# A helical minibinder against a histidine kinase from Halobacteria

The most distinctive residue of this site is an aspartate on a helix, a lone negative charge with leucines and a methionine for close company. The target is a histidine kinase from Halobacteria, and the sequence used may be only one domain of it. The binder is a 92-residue helical minibinder.

Target sequence: MPEPCRTLQNALNALDDVFYVYDERGRLIFWNTRLNELFALDDERIAEMRPVDFFVDADRPAVEAAVQRIFDEGETVVEAWADTTEGRIRFELTGRKLTDDGHTIGFCGVGRDVTDRRERERQVAAQNDRLTQFATILVHDLRNPLAVATGYLDRYQADGEPADIERVTDSLERIERIVDDVLTVAMEGQAVIDARPVSVGDTARSAWEMIDASDASLDVQTTLVVDGDESRLQRLFENLFRNSVEHGSTDDRHKSGDEGGEHAGPSIAVTETGAGFAVADDGPGIPAAERERVFDPGVTQSEDGTGFGLYIVRTIAEAHGWTVGVTEGERGGARFEFTTTPVGMPGDGGP

Starting binder sequence: GEELTEEEFLEKLEEIYNSDFDKEEFFEPFLEIFDKLLDQTGNKEFALIELLFRRAFLKKMKKHFGDNKEEAKKFFYDAMKILIKLKFLFNE

Here is the predicted structure of the unmutated complex.
């Protein structure tokens, strides 16, 4: 077909990918207009450029080696960064050798923008590495209650005391809680894609109904609505509230009773901040030196806790694209702050 | 022998995760990994953990994943990776 060129050119120019053809000497013979658009260069300037000229200095050796592999092996795939009018783009470059009657005439290829895919893959890999490190810590947390259960079962077989079998049951229940926390981490660590408007206050109240907290109180002081997953936010609150109740109850027993009232449980408040929301209690707080560590798996201030509750809280926050930190509350307790507003995003003007 | 290494289990898990599943047999290949792990148990204490894990996994899978097959696959992949690594660390 002597004039397929216009249809083919139109098809190639309709692509989002960059298409190019080089001769044997590395000079451009043909390209689609996407290349001109990305670099803001006219055809005369593009025609003077070599394959490496489009890419950042650090990646030029890889591009040069890839061109050589095309000639030596017939094809290659390489990734490289380019600075473009649309920002820095990671290109996946797929190239193939061109021949005519057995003679090499050059090579062609496609450059695909994989910046967003690479970023998502990095995020998934980071989550996967966290789950792997999690398993190492779990070994220690599972061996202990198994050893306790085995020891008391052996005692029960010798003495028949009901208290020994109750300790076995308690240890098995601890194992079940650890298993449930592990699966919660795996489930809650998935990115929130279909976020919906969720009432922070209503969700906090629903979570409070699931907590056995006869001596504690909850004060919800916000009507904030966030874009999120309601059931995950409820579990975030359940873990925070359980942490405050367990931490406050344990510390009250170890401290003197001069703080005004016998065995009163913690007071927990949920408030709005300028960038999201906060959950604060009036317990003993978290020392400044430990504030980064409390979100690590297995870190607990309570002998009764599994140490995964705050890790689950951070996991859920990160799945929403939020950050969480802890500071000292106004009443000396812990204050967990969630930043839910993306940097630089303007708020909507009213309902 | 017939026993799989940690790397062989992880490789099987990767193959299942990357395969093209259709809807009704979504769980079958994943359950084969549970069964192989349980059959390979040399420590009856860890077998209890595997059974509790399987029970809790199936419960969450049924409750939380309706038509969202990709999230279900990712949940299974992440959960099974933890269990495989835990098994081999626990038996050290």
């Amino acid at each position: 077909m002597p004039e397929p060129c216009r249809t083919l050119q139109n098809a190639l120019n309709a692509l989002d990918d960059v298409f190019y053809v080089y001769d044997e000497r590395g000079r451009l013979i043909f390209w689609n207009t996407r290349l001109n658009e990305l670099f803001a260069l006219d055809d005369e300037r593009i025609a003077e450029m070599r394959p490496v000229d489009f890419f950042v200095d650090a990646d030029r050796p890889a591009v040069e080696a890839a061109v050589q592999r095309i000639f030596d092996e017939g094809e290659t795939v390489v990734e490289a960064w380019a600075d473009t009018t649309e920002g820095r783009i990671r290109f996946e470059l797929t190239g193939r050798k061109l021949t005519d009657d057995g003679h090499t005439i050059g090579f062609c290829g496609v450059g695909r923008d994989v910046t967003d895919r690479r970023e998502r893959e990095r995020q998934v890999a980071a989550q996967n590495d966290r789950l792997t490190q999690f398993a190492t810590i779990l070994v220690h947390d599972l061996r202990n209650p198994l050893a306790v259960a085995t020891g008391y079962l052996d005692r029960y077989q010798a003495d028949g005391e009901p208290a020994d079998i109750e300790r076995v049951t308690d240890s098995l229940e601890r194992i079940e809680r650890i298993v449930d926390d592990v699966l919660t981490v795996a489930m809650e660590g998935q990115a929130v894609i279909d976020a919906r408007p969720v009432s922070v206050g209503d969700t906090a109240r629903s979570a409070w109904e699931m907590i056995d907290a006869s001596d504690a109180s909850l004060d919800v002081q916000t009507t904030l609505v966030v874009d999120g997953d309601e059931s995950r936010l409820q579990r975030l609150f359940e873990n925070l509230f359980r942490n405050s109740v367990e931490h406050g109850s344990t510390d009250d027993r170890h401290k003197s009773g001069d703080e005004g009232g016998e065995h009163a449980g913690p007071s927990i408040a949920v408030t709005e901040t300028g960038a999201g929301f906060a959950v604060a209690d009036d317990g003993p707080g978290i020392p400044a030196a430990e504030r980064e560590r409390v979100f690590d798996p297995g870190v607990t201030q309570s002998e009764d806790g599994t140490g995964f509750g705050l890790y689950i809280v951070r996991t859920i926050a990160e799945a929403h694209g939020w950050t969480v930190g802890v500071t000292e509350g106004e009443r000396g307790g812990a204050r967990f702050e969630f930043t839910t507003t993306p940097v630089g995003m303007p708020g909507d003007g009213g309902p | 022998g017939e026993e799989l290494t940690e790397e062989e289990f992880l490789e099987k898990l990767e193959e299942i995760y990357n395969s093209d599943f259709d809807k009704e047999e979504f769980f079958e290949p994943f359950l084969e990994i549970f069964d192989k792990l349980l059959d390979q148990t040399g420590n009856k204490e860890f077998a209890l953990i595997e059974l509790l894990f399987r029970r809790a996994f199936l419960k969450k899978m049924k409750k939380h994943f309706g038509d969202n097959k990709e999230e279900a696959k990712k949940f299974f992949y992440d959960a099974m990776k933890i269990l495989i690594k835990l098994k081999f660390l626990f038996n050290e």

All structures and outcomes here were computed: each change in binding was judged by how confidently a structure prediction model placed the interface, and nothing was tested in the lab.

The aspartate is D180 of the target. It lies on a helical stretch with L172, I175, E176, V179, L183 and M187, beside a second stretch running from N128 to L146. In the starting model, the binder's helix 3 supplied K60, which formed a salt bridge with D180, and R55, which did the same with E176. Around them, I49, L52 and F53 covered greasy target side chains. Helix 4 added F75, I82, L86 and L89. This design was the first parent.

## 1. F57N

F57 sits on the binder's helix 3, between F53 and K60, and made only marginal contact with the target's L183. The mutation replaced its aromatic ring with a small polar amide.

Assessed F57N; the variant was predicted to underperform the parent by a wide margin, so the parent was kept. The model could not place N57 reliably, so there are no new contacts to read. A likely reason is that asparagine gives up greasy bulk beside a leucine.

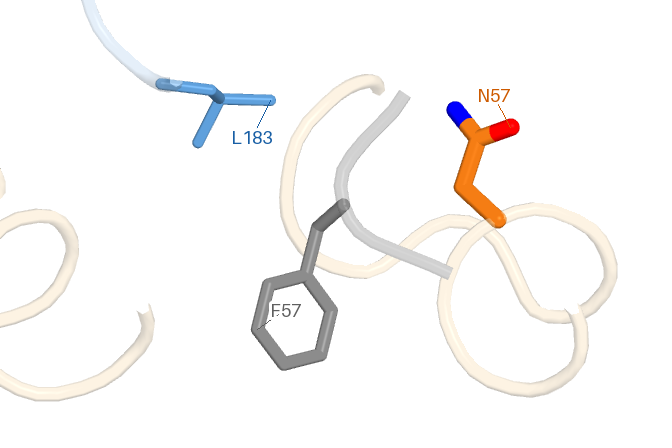
F57N, laid onto the parent's pose, with the old side chain in gray, the new one in orange and the target's L183 in blue. The close-ups each come from a single predicted structure, whose polar contacts are dashed; the text follows the consensus of the predictions, so the two can differ.

## 2. I49A

I49, also on helix 3, rested against L142 and L146 of the target. Alanine kept the position nonpolar but removed most of the side chain.

I49A appeared to impair predicted binding severely, and the parent stayed in place. The variant had no trustworthy pose, so its contacts are unknown. The probable cause is lost size: alanine is too short to fill the space isoleucine occupied against two leucines.

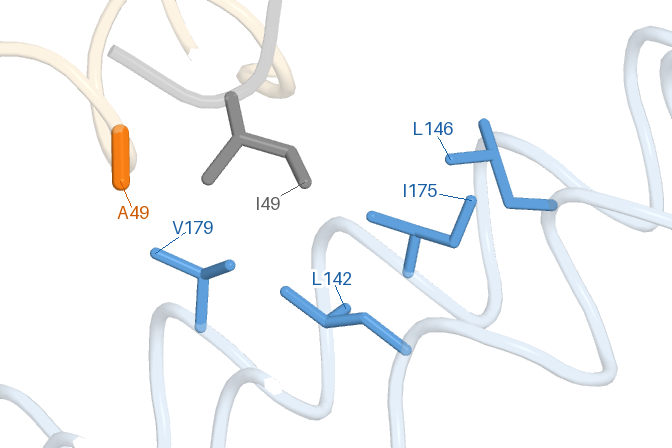
I49A beside the target's L142, L146, I175 and V179.

## 3. L86K

On helix 4, L86 was buried against the target's L138, V139 and L142. The mutation put a long, positively charged lysine there.

What happened to predicted binding with L86K was that it went down steeply; the parent was unchanged. Again the model settled on no dependable arrangement. The charge probably explains it, since three aliphatic neighbors offer a lysine nothing to pair with.

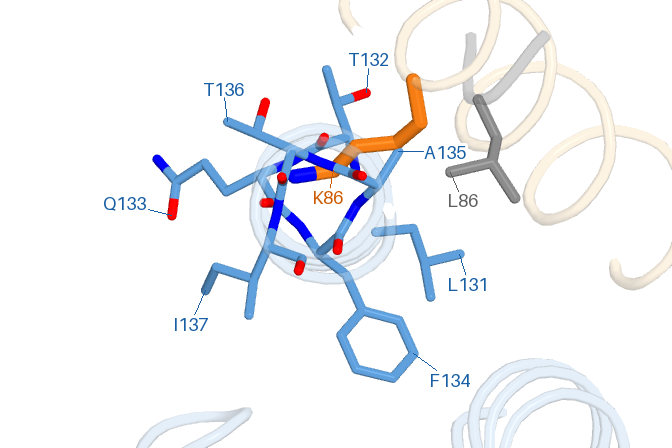
L86K, laid onto the parent's pose, near target residues L131 to I137.

## 4. L52F and Y77A

Two mutations came together. L52, on helix 3, lay against I175 and E176 of the target and became a bulkier phenylalanine. Y77, on helix 4, had no steady target contact and became alanine.

Assessed L52F with Y77A; the variant was predicted to fall far short of the parent, which was retained. Neither new residue was placed with confidence. The added ring may have been too large for the space at 52, but Y77A could equally have disturbed the binder itself, and the pair cannot be separated.

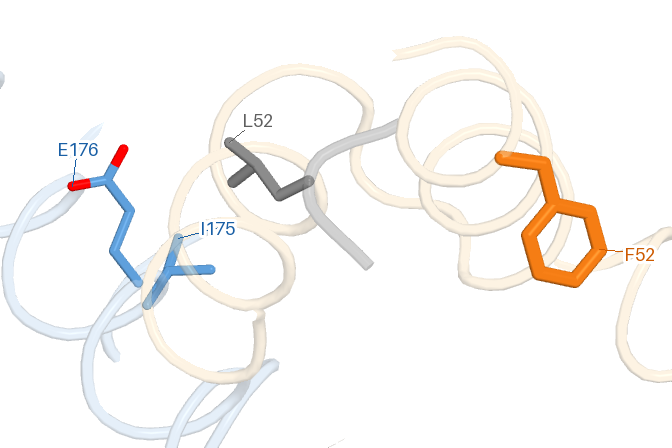
L52F, laid onto the parent's pose, with the target's I175 and E176.

## 5. K60R

K60 is the helix 3 lysine that formed the salt bridge with D180, while also lying against D180, L183 and M187. Arginine kept the positive charge on a larger head group.

K60R appeared to have no real effect on predicted binding, and the parent was not replaced. R60 stayed against L183 and M187, but hydrogen bonds to the backbone of D180 and to T184 took the place of the salt bridge. Elsewhere, the binder's F65 lost its contact with M187. The likely reading is that one set of polar contacts made up for the other.

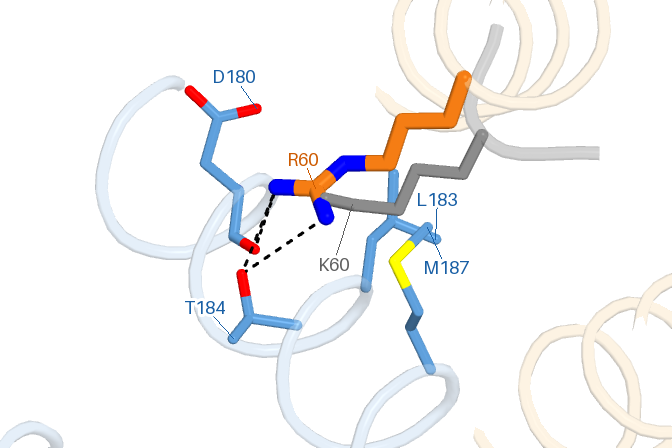
K60R with the target's D180, L183, T184 and M187.

## 6. R55G and F65P

R55, on helix 3, held a salt bridge with the target's E176 and became glycine. F65, in the loop after that helix, covered M187 and became proline.

What happened to predicted binding with R55G and F65P was that it went down, though not as drastically as in a collapse of the pose; the parent stood. Neither new residue kept a steady target contact. H64 also lost M187 and L89 lost T136, while L48 gained L146. Losing both a charge pair and an aromatic contact plausibly accounts for the drop, but the share owed to each is unknown.

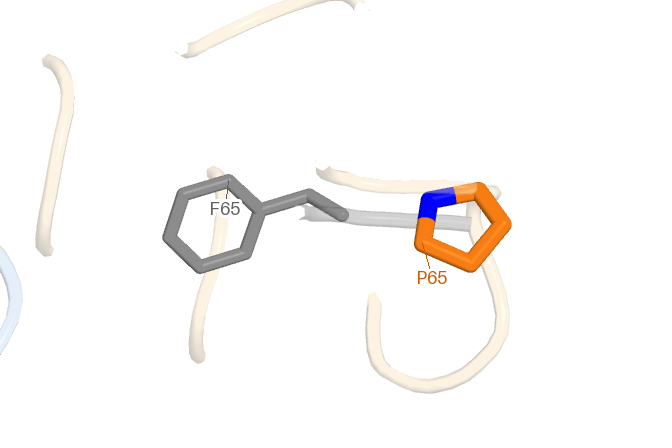
F65P, with the old binder laid onto the new pose and no target residue close enough to be drawn.

## 7. E71A

E71, near the start of helix 4, only grazed Q190 in the target's loop. The mutation removed its negative charge and most of its length.

Assessed E71A; the variant was predicted to outperform the parent and became the new parent. A71 still only grazed Q190, so the contacts do not explain the gain. One possibility is that the glutamate's charge had no partner here and was better removed.

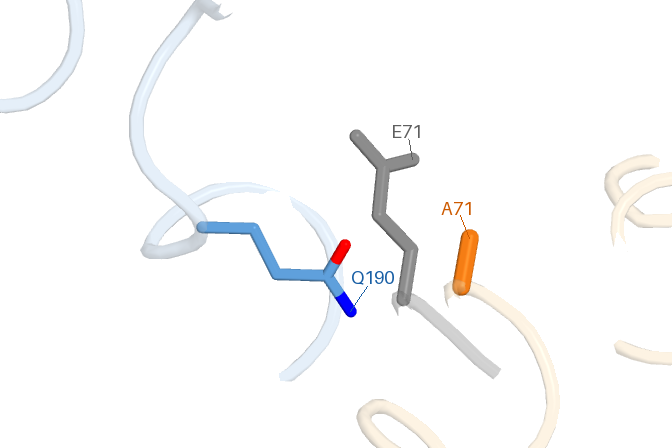
E71A beside the target's Q190.

## 8. I49W and A71Y

I49 still lay against L142 and L146, and here it became a much larger tryptophan. The recently introduced A71, at the edge near Q190, became tyrosine.

I49W with A71Y appeared to impair predicted binding severely, so the parent, with I49 and A71, was kept. No reliable pose emerged. Either bulky ring could have forced the surfaces apart, and this variant does not show which mattered.

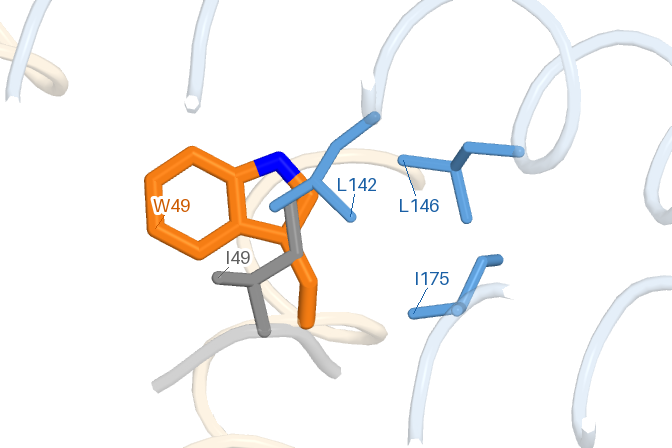
I49W near the target's L142, L146 and I175.

## 9. F75K and L89F

Both mutations were on helix 4. F75 covered L183, A186 and M187 of the target and became lysine. L89 touched A135 and became phenylalanine.

What happened to predicted binding with F75K and L89F was that it went down, and the parent was unchanged. F89 reached T132, A135 and V139, more than the leucine had. K75 kept only M187 and sat near the target's R232, which has the same charge. Nearby, K60 and F76 gained M187 and D78 hydrogen-bonded to Q190, but H64 and F65 lost M187 and L86 lost V139. The lysine's repulsion and lost greasy contact are the likelier fault, though the pair was never split.

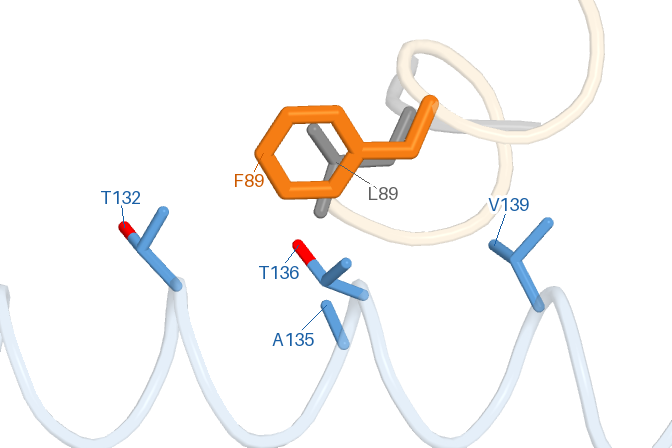
L89F with the target's T132, A135, T136 and V139.

## 10. F53H and F65L

F53, on helix 3, lay against V179 and L183 and became histidine, a smaller and more polar ring. F65, in the loop, covered M187 and became leucine.

Assessed F53H with F65L; the variant was predicted to underperform the parent by a large margin, and the parent remained. Its pose could not be trusted. Histidine's polarity suits a valine and a leucine poorly, which may be the main problem, but F65L cannot be excluded.

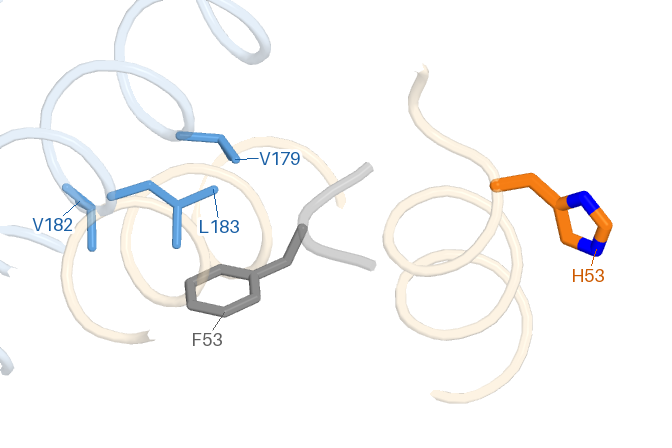
F53H, laid onto the parent's pose, with the target's V179, V182 and L183.

## 11. D78N and K81Q

These helix 4 positions each carried a charge. D78 grazed A186 and became asparagine, nearly the same shape but neutral. K81 grazed L131 and became glutamine, also neutral.

D78N with K81Q appeared to improve predicted binding, and the variant became the new parent. N78 lay against A186 and its side chain hydrogen-bonded to that residue's backbone, while Q81 still only grazed L131. K60 gained contact with D180, I82 with A186 and K85 with T132. The neutral amide at 78 plausibly suited A186 better than a charge, but the two mutations were not tested apart.

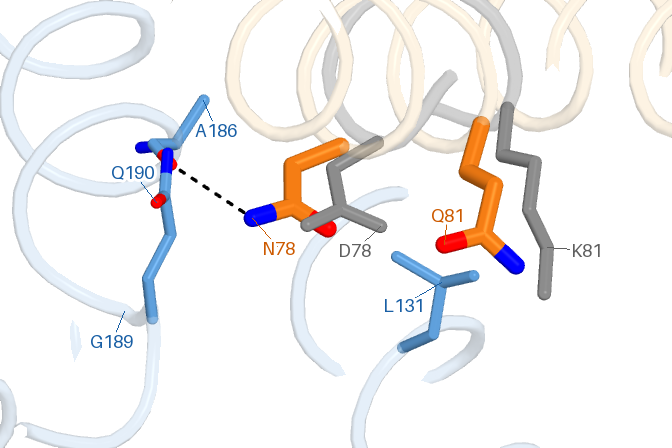
D78N and K81Q with the target's L131, A186, G189 and Q190.

## 12. A56K and A79V

Two small residues changed. A56, on helix 3, lightly touched V179 and L183 and became lysine. A79, on helix 4, lightly touched L183 and A186 and became valine.

What happened to predicted binding with A56K and A79V was that it went down sharply; the parent was retained. The model offered no dependable pose. Extra bulk where the helices run close to the target is a reasonable suspect, with lysine's charge a further burden, but the blame cannot be divided.

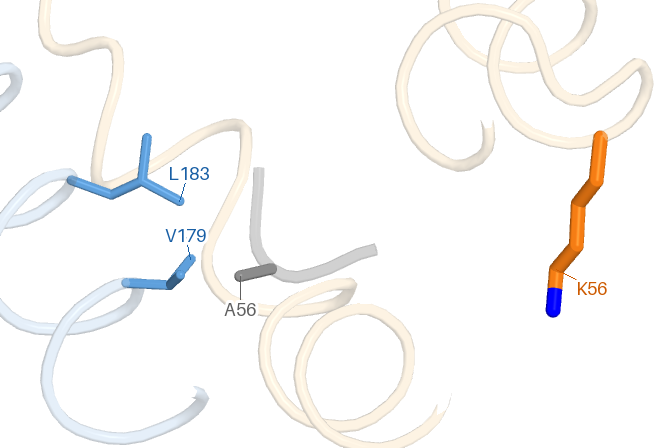
A56K, laid onto the parent's pose, with the target's V179 and L183.

## 13. K87L

K87, on helix 4, had no steady contact with the target. Leucine exchanged its charge for a greasy side chain.

Assessed K87L; the variant was predicted to perform like the parent, which was therefore kept. L87 found no target contact either. L89 gained V139 and I82 lost A186, a small exchange consistent with a position outside the interface.

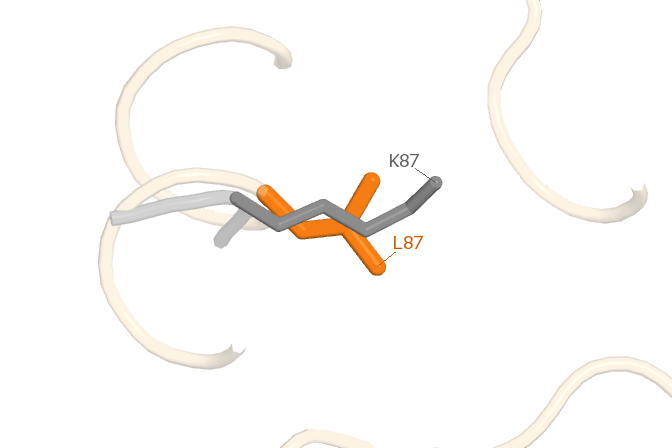
K87L, with no target residue close enough to be drawn.

## The best design and what the target wants

The overall best was the parent set by D78N with K81Q, which also carried E71A. It was predicted to bind better than the starting design, with a confident interface.

Best binder sequence: GEELTEEEFLEKLEEIYNSDFDKEEFFEPFLEIFDKLLDQTGNKEFALIELLFRRAFLKKMKKHFGDNKEAAKKFFYNAMQILIKLKFLFNE

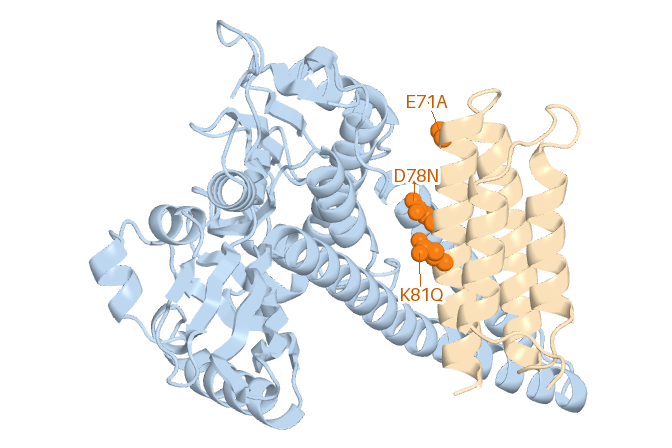
The whole complex, with the target in pale blue, the binder in pale orange and the side chains that differ from the start as orange spheres.

The predictions favor a greasy core with a few well-placed polar contacts. Position 49 wants a mid-sized aliphatic side chain facing L142 and L146: alanine failed alone, and tryptophan failed in a pair. L86 should stay nonpolar against L138, V139 and L142, and F57 should keep its greasy bulk near L183. F53 and F75 probably deserve the same care, though their polar replacements were only tried alongside other mutations.

Opposite D180, position 60 wants a positive charge, and lysine and arginine were predicted to serve about equally. R55 pairs with E176 and looks worth keeping, as does F65 over M187, but neither was tested alone. At the helix 4 edge, alanine at 71 was favored over glutamate, and asparagine at 78 is a promising match for the backbone of A186. The main things to avoid are charges buried among the target's leucines and, more tentatively, added bulk at 49, 52, 56 and 79.